Student: An arginine sits in a loop of this target, a DUF4440 domain-containing protein from Nocardia, and pairs with aspartates of a nanobody.
The target sequence is MPDTWSDPLDPVTEIEKAHALLATWLGSEAPRQIFDEFARTLHVAFTMVTIDGTTVDRAELLEGLPAARNSRPGLVIEISQARILVGTAELVVVRFLERHRLADAHTDRSVTAVLSVDEVRGFSWRALQETAVAD
The starting nanobody, numbered sequentially, is EVQLVESGGGVVQPGGSLRLSCAASGSIPYVDLMAWYRQAPGKQRELVALIFSNKSKASADSVKGRFTISRVNAKDTVYLQMNSLRPEDTALYYCYMDNWSFFLLKNYWGQGTLVTVSS

Predicted starting complex, target first:
């Protein structure tokens, strides 16, 4: 049972994978396949609350993604402190620290996210909210 | 529409100093990253220095020890202190600001201020 973590049903693996796709898109001249793979991680009804308190939906995010390509060259996103707050057959609520690193500089965000669970397809991002972490 | 306005460029002798400033023409709700870029004639635009809202910062190797970036968050203002200037620092210097939220981008570029280092 614990040996299914290489399985798409591991929420921490999904969080890391989605953010690796995002970092590749934001941090390089990535091929369009990366955009398409990232878009497929988002639930059709995905919404988020941005750092400045704005609510955006899946369509608004994907409309902006082409302009974001390679906007922070060399970006690395590091996930840490992941905690599963609630886990059911249909949903996972997770909290984690998201670090954006450019060279020797970094900024952190605390994220609470909801992942929908599909027994065949794995996880999709249903909702999230970001909060800036002050130093 | 909000615009970024650079100032402080000019002509200076090698070894001299200049201080560049950049401020937004209006209010920007939240700025995560501020940066300075430069472009010399016939060359690609390159990053000079960047600074996040938490004051974490980095500089290109070519300017480390000579240039210092700083920002005032309450005023949406970024500065570049340029010391020990060299002829190869001659370029048009651009101010840049952005906010990222997941992958929603709001970014702004200035029109540039010219720095010329010559004898």
């Amino acid at each position: 049972m614990p040996d299914t973590w290489s399985d798409p049903l591991d929420p921490v693996t999904e969080i890391e994978k989605a953010h690796a796709l995002l970092a590749t898109w934001l941090g390089s001249e990535a091929p369009r396949q990366i955009f398409d793979e990232f878009a497929r991680t988002l639930h059709v009804a995905f919404t988020m609350v941005t750092i400045d308190g704005t609510t955006v939906d899946r369509a608004e995010l994907l409309e902006g993604l082409p302009a974001a390509r390679n906007s922070r060259p060399g970006l690395v996103i590091e996930i840490s402190q992941a905690r599963i707050l609630v886990g059911t057959a249909e949903l996972v609520v997770v909290r984690f620290l998201e670090r954006h690193r450019l060279a020797d500089a970094h900024t952190d965000r605390s994220v609470t996210a909801v992942l929908s669970v599909d027994e065949v397809r794995g996880f999709s991002w249903r909702a999230l909210q970001e909060t800036a972490v002050a130093d | 529409e909000v615009q970024l306005v650079e100032s402080g460029g000019g002509v200076v002798q090698p070894g001299g100093s200049l201080r560049l400033s950049c401020a937004a023409s209006g209010s920007i709700p939240y700025v995560d990253l501020m940066a300075w870029y430069r472009q010399a004639p016939g060359k690609q635009r390159e990053l000079v220095a960047l600074i996040f809202s938490n004051k974490s910062k980095a500089s290109a190797d070519s300017v480390k020890g000579r240039f210092t970036i700083s920002r005032v968050n309450a005023k949406d203002t970024v500065y570049l202190q340029m010391n020990s200037l060299r002829p190869e620092d001659t370029a048009l210097y651009y101010c840049y600001m952005d906010n990222w939220s997941f992958f929603l981008l709001k970014n702004y570029w200035g029109q540039g201020t010219l720095v010329t280092v010559s004898s």

Tutor: That is the target's Arg72. All structures and binding effects here are model predictions, not experimental findings. Each mutant edits the nanobody and is compared with the parent sequence, the best design so far.

Student: CDR2's Phe52 rests on the target's Leu102, Ala105, His106 and Thr107. What does leucine do there?

Tutor: The mutant ranks lower. Leucine misses Leu102, suggesting that the ring covers this strand surface better.

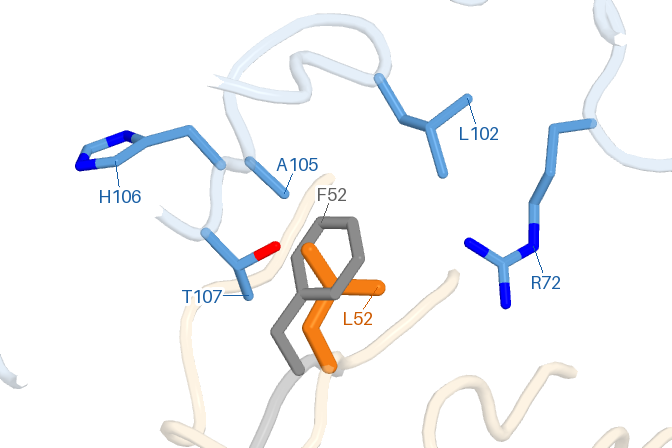
Leucine in place of Phe52 near Leu102 and His106, with the old side chain gray, the new one orange and target residues blue. Only one of the repeated predictions is pictured each time, with dashes for its possible hydrogen bonds; the text goes by what most predictions agree on, which may be fewer bonds.

Student: And asparagine in place of Phe52, with tryptophan in place of CDR3's Phe102, which fills a target pocket lined by Leu22, Phe38, Met48 and Leu128?

Tutor: A predicted loss. Asparagine keeps only Thr107. Tryptophan packs widely and hydrogen-bonds to the target's His19, but the backbone bond to its Glu130 goes. Either edit could be responsible.

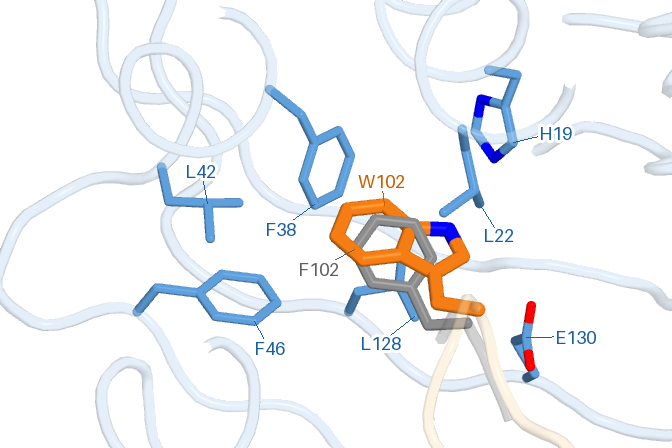
Tryptophan in place of Phe102, near His19, Phe38 and Glu130.

Student: CDR3's Asn99 only grazes the target's Asp52. How about lysine?

Tutor: Predicted affinity rises, and Lys99 joins the parent sequence. It forms a salt bridge with that loop aspartate, the likely source of the gain.

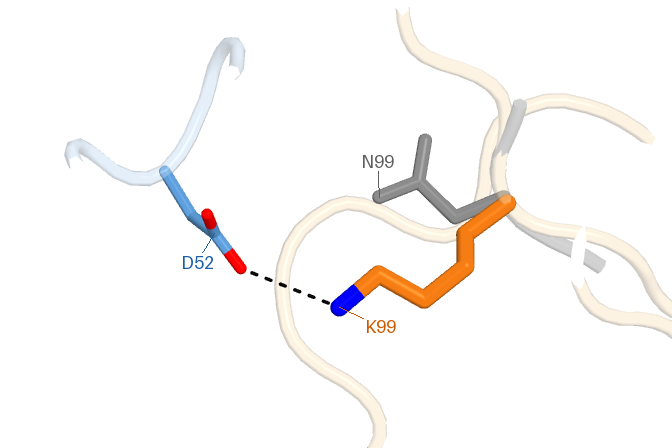
Lysine in place of Asn99, near Asp52.

Student: Next door, Trp100 lies against the target's Arg72, Glu98, His100 and Arg109. What if it becomes leucine?

Tutor: Predicted binding is about the same. Leucine touches Leu26 and Arg72 and keeps the backbone hydrogen bond to Arg109, so the large ring seems dispensable.

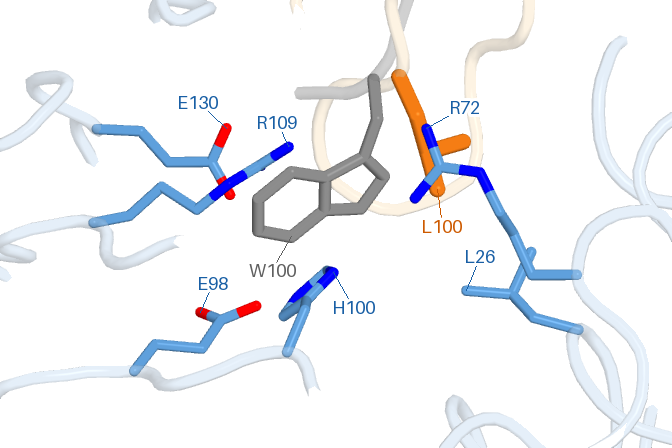
Leucine in place of Trp100, near Leu26, Arg72 and Arg109.

Student: And phenylalanine in place of Trp100?

Tutor: It is predicted to be harmless. It meets the target's Leu26, Arg72 and His100 with the same backbone bond, so hydrophobes of various sizes appear to fit. The parent sequence keeps tryptophan.

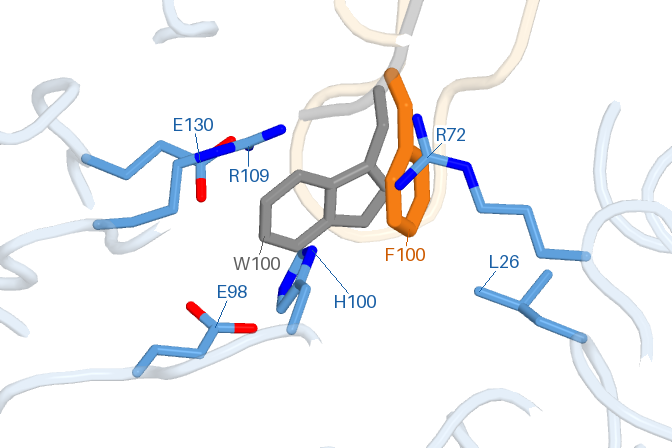
Phenylalanine in place of Trp100, near Leu26, Arg72 and His100.

Student: Phe102 now touches the target's His19, Phe46, Met48, Trp125 and Leu128. What about tyrosine?

Tutor: The ranking hardly moves. Tyrosine hydrogen-bonds to His19 and shifts toward the target's Phe96, Glu98 and Val111, perhaps trading one set of contacts for an equivalent one.

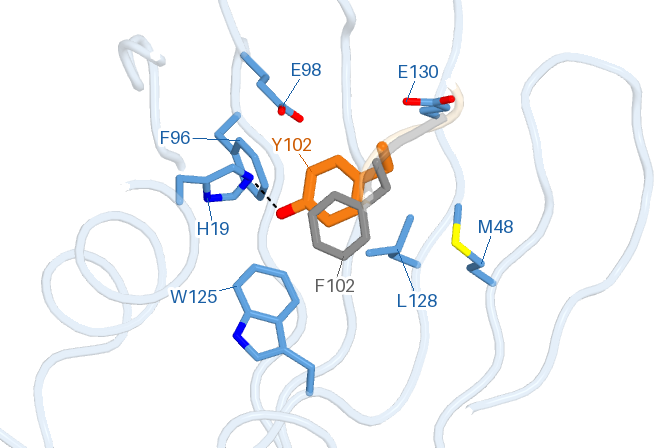
Tyrosine in place of Phe102, near His19, Phe96 and Leu128.

Student: CDR1's Tyr30 leans on the target's Ile51 and Asp52. How does lysine fare?

Tutor: Predicted binding is weaker. Lysine touches Asp52 without a salt bridge and leaves Ile51, which probably prefers the ring's nonpolar face.

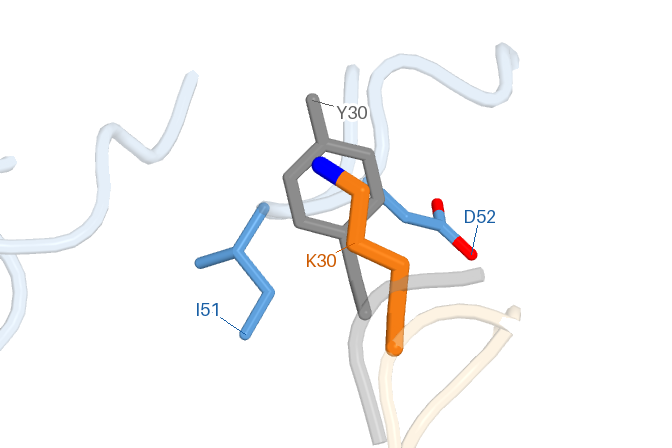
Lysine in place of Tyr30, near Ile51 and Asp52.

Student: CDR1's Asp32 pairs with the target's Arg72 and Arg109, and CDR3's Leu104 touches its Leu61. Suppose both become glutamate?

Tutor: Together they are predicted to be harmful. Glu32 keeps the salt bridges, but Glu104 finds no steady contact, and the nanobody loses hydrogen bonds to Arg109 and Ile51. Charge beside a leucine is the likelier culprit, though this mutant cannot separate the edits.

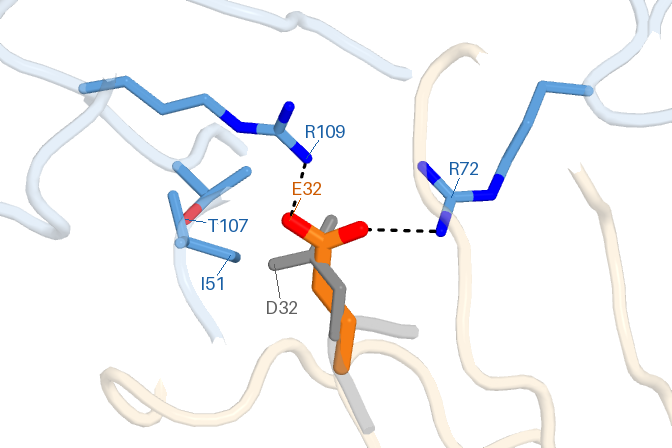
Glutamate in place of Asp32, near Arg72 and Arg109.

Student: CDR3's Asp98 also forms a salt bridge with Arg72. What about arginine there, plus serine in place of the pocket's Phe102?

Tutor: A large predicted loss, with no reliable binding arrangement to inspect. Charge repulsion and an emptied pocket are both plausible causes.

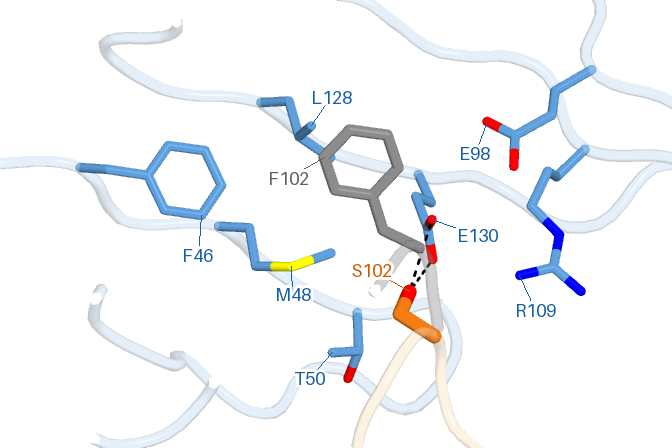
Serine in place of Phe102, near Phe46, Met48 and Leu128.

Student: And arginine in place of Asp98 alone?

Tutor: It ranks far lower, again without a trustworthy placement. This edit suffices, presumably because it swaps attraction to Arg72 for repulsion.

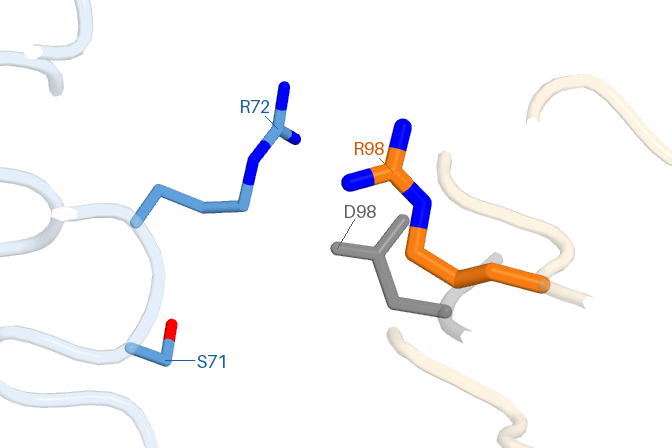
Arginine in place of Asp98, near Ser71 and Arg72.

Student: CDR3's Phe103 sits against the target's helix residues Leu22, Phe38 and Leu61. What happens with glycine?

Tutor: Predicted binding is stronger, so Gly103 is carried forward. Glycine itself makes little contact, while the nanobody's Trp100 now reaches Ile77 and its Leu104 reaches Met48. The loop may settle better with less bulk, but the contacts do not fully explain the gain.

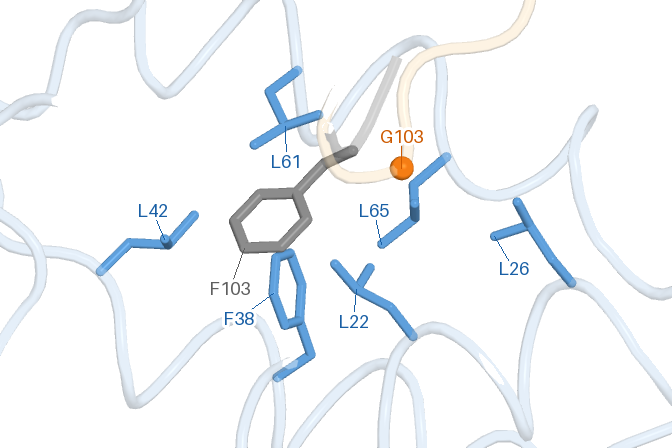
Glycine in place of Phe103, near Leu22, Phe38 and Leu61.

Student: What about glutamate in place of Asp32 by itself, facing Arg72 and Arg109?

Tutor: Predicted affinity holds steady. The salt bridges persist, and glutamate also touches the target's Thr107. Either acid seems to serve, which points further toward Glu104 in the earlier loss.

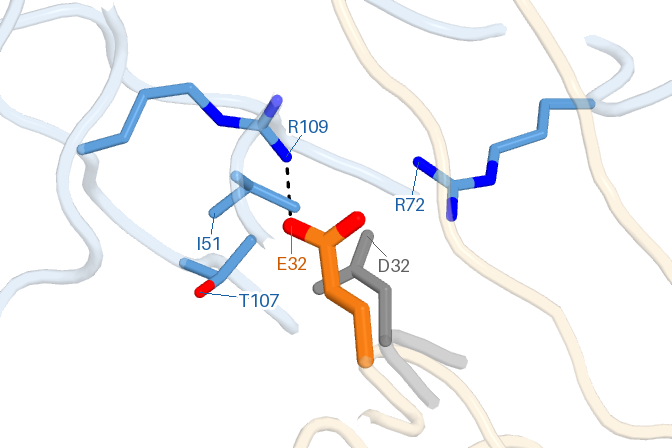
Glutamate in place of Asp32, near Arg72, Thr107 and Arg109.

Student: Suppose tryptophan replaces Asp98, Arg72's partner, and arginine replaces Phe102 in the pocket?

Tutor: Predicted affinity falls sharply. Tryptophan lies on Arg72 and hydrogen-bonds to Ser71, but the salt bridge is gone. The new arginine pairs with the target's Glu98 and Glu130 yet gives up most of the hydrophobic packing. Both edits may contribute.

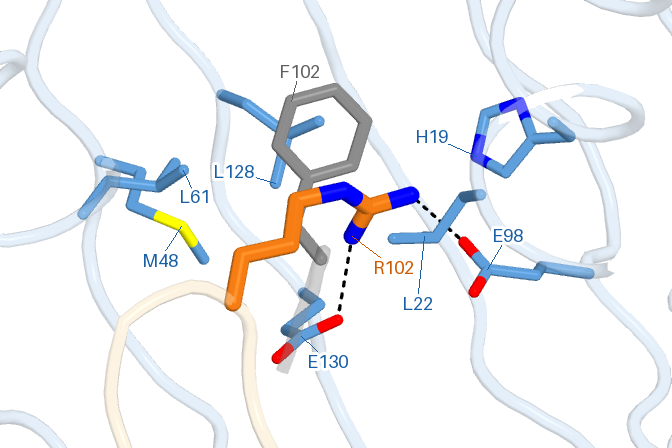
Arginine in place of Phe102, near His19, Glu98 and Glu130.

Student: Trp100 now touches the target's Leu22, Leu26, Ile77 and His100, and Leu104 its Met48, Val56 and Leu61. What about leucine in place of Trp100 with phenylalanine in place of Leu104?

Tutor: A predicted gain, and both enter the parent sequence. Leu100 contacts Leu26, Arg72 and His100 and still bonds to Arg109. Phe104 keeps the same neighbors and may cover them more fully. Leu100 made little difference earlier, which hints at Phe104, but that edit is never tested alone.

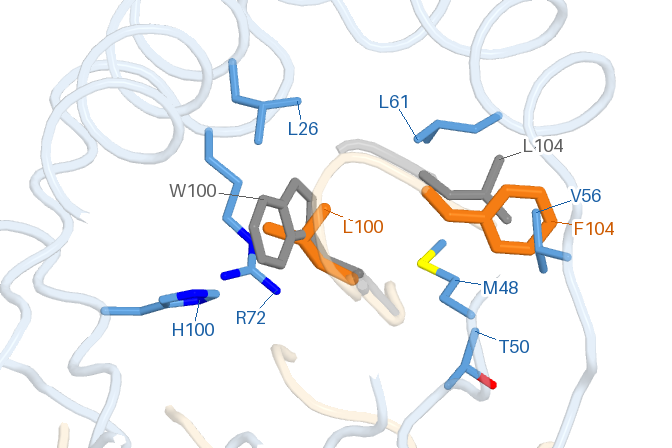
Leucine in place of Trp100 and phenylalanine in place of Leu104, near Leu26, Met48, Val56 and Leu61.

Student: Lys99 pairs with the target's Asp52. What does serine do there?

Tutor: It ranks about level. Serine scarcely reaches the target, but the nanobody's Lys106 takes over the salt bridge and hydrogen-bonds to Thr54, which probably compensates. Lys99 stays.

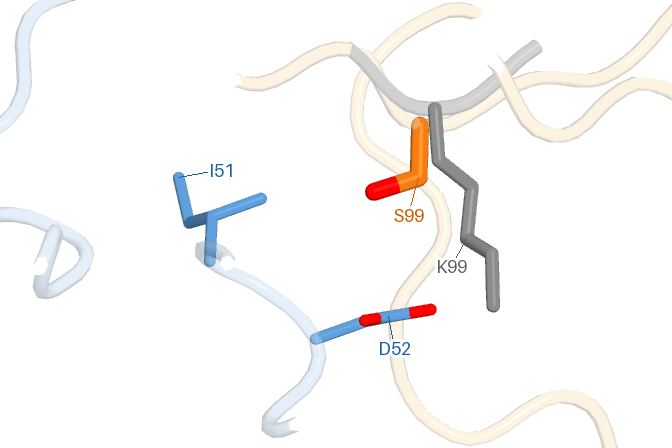
Serine in place of Lys99, near Ile51 and Asp52.

Student: CDR2's Ala58 only brushes the target from Leu102 to Ala105. And serine there?

Tutor: No real predicted change. Serine touches the target's Asp104, which also pairs with the nanobody's Lys64, while Tyr30 loses the target's Ile51. These shifts may cancel.

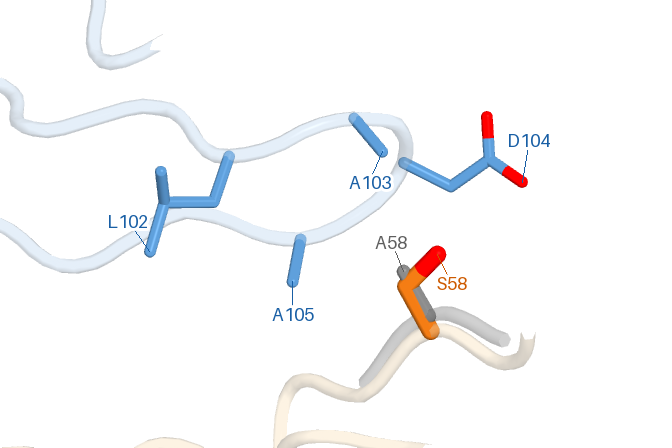
Serine in place of Ala58, near Asp104 and Ala105.

Student: CDR1's Pro29 grazes the target's Asp52, and CDR2's Leu50 touches its Leu102. What about histidine in place of Pro29 with valine in place of Leu50?

Tutor: The pair is predicted to be harmless. Histidine stays peripheral and valine still reaches Leu102, so little seems to change at the interface. Neither is kept.

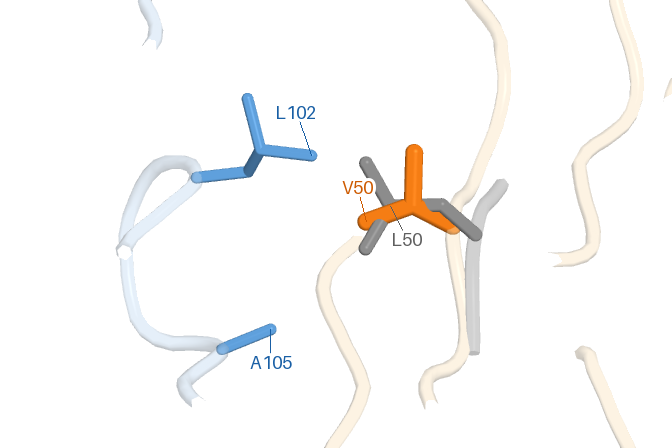
Valine in place of Leu50, near Leu102 and Ala105.

Student: Which design comes out best overall?

Tutor: The one carrying Lys99, Leu100, Gly103 and Phe104, all in CDR3. It ranks far higher than the start, with a confidently predicted interface.
Its sequence is EVQLVESGGGVVQPGGSLRLSCAASGSIPYVDLMAWYRQAPGKQRELVALIFSNKSKASADSVKGRFTISRVNAKDTVYLQMNSLRPEDTALYYCYMDKLSFGFLKNYWGQGTLVTVSS

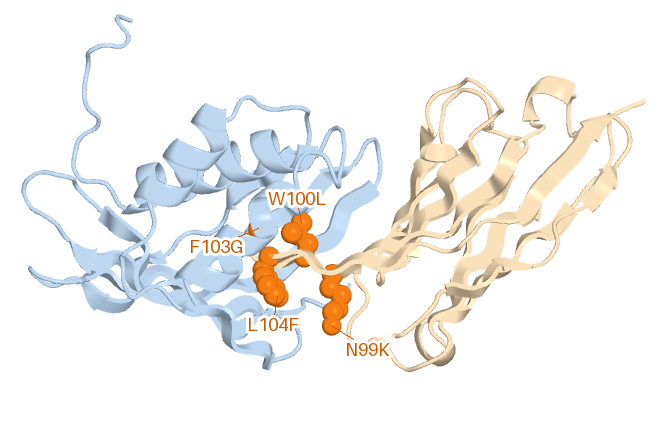
The final complex, with the target pale blue, the nanobody pale orange and side chains that differ from the start as orange spheres.

Student: So what does this target want from a binder?

Tutor: The predictions favor acids facing its arginines: aspartate at nanobody position 98 for Arg72, and aspartate or glutamate at 32 for Arg72 and Arg109. They also favor a lysine within reach of the target's Asp52, as at 99.

For packing, they favor phenylalanine or tyrosine at 102 in the pocket, a hydrophobe at 100, glycine at 103, and probably phenylalanine at 104 against Met48, Val56 and Leu61. Outside CDR3, they favor keeping the nanobody's Tyr30 over the target's Ile51 and its Phe52 over the target's Leu102 and His106.

Above all, they argue against arginine at 98, and also against leucine at 52 or lysine at 30. Charge at 102 or 104 and serine at 102 look risky, though those appear only alongside other edits.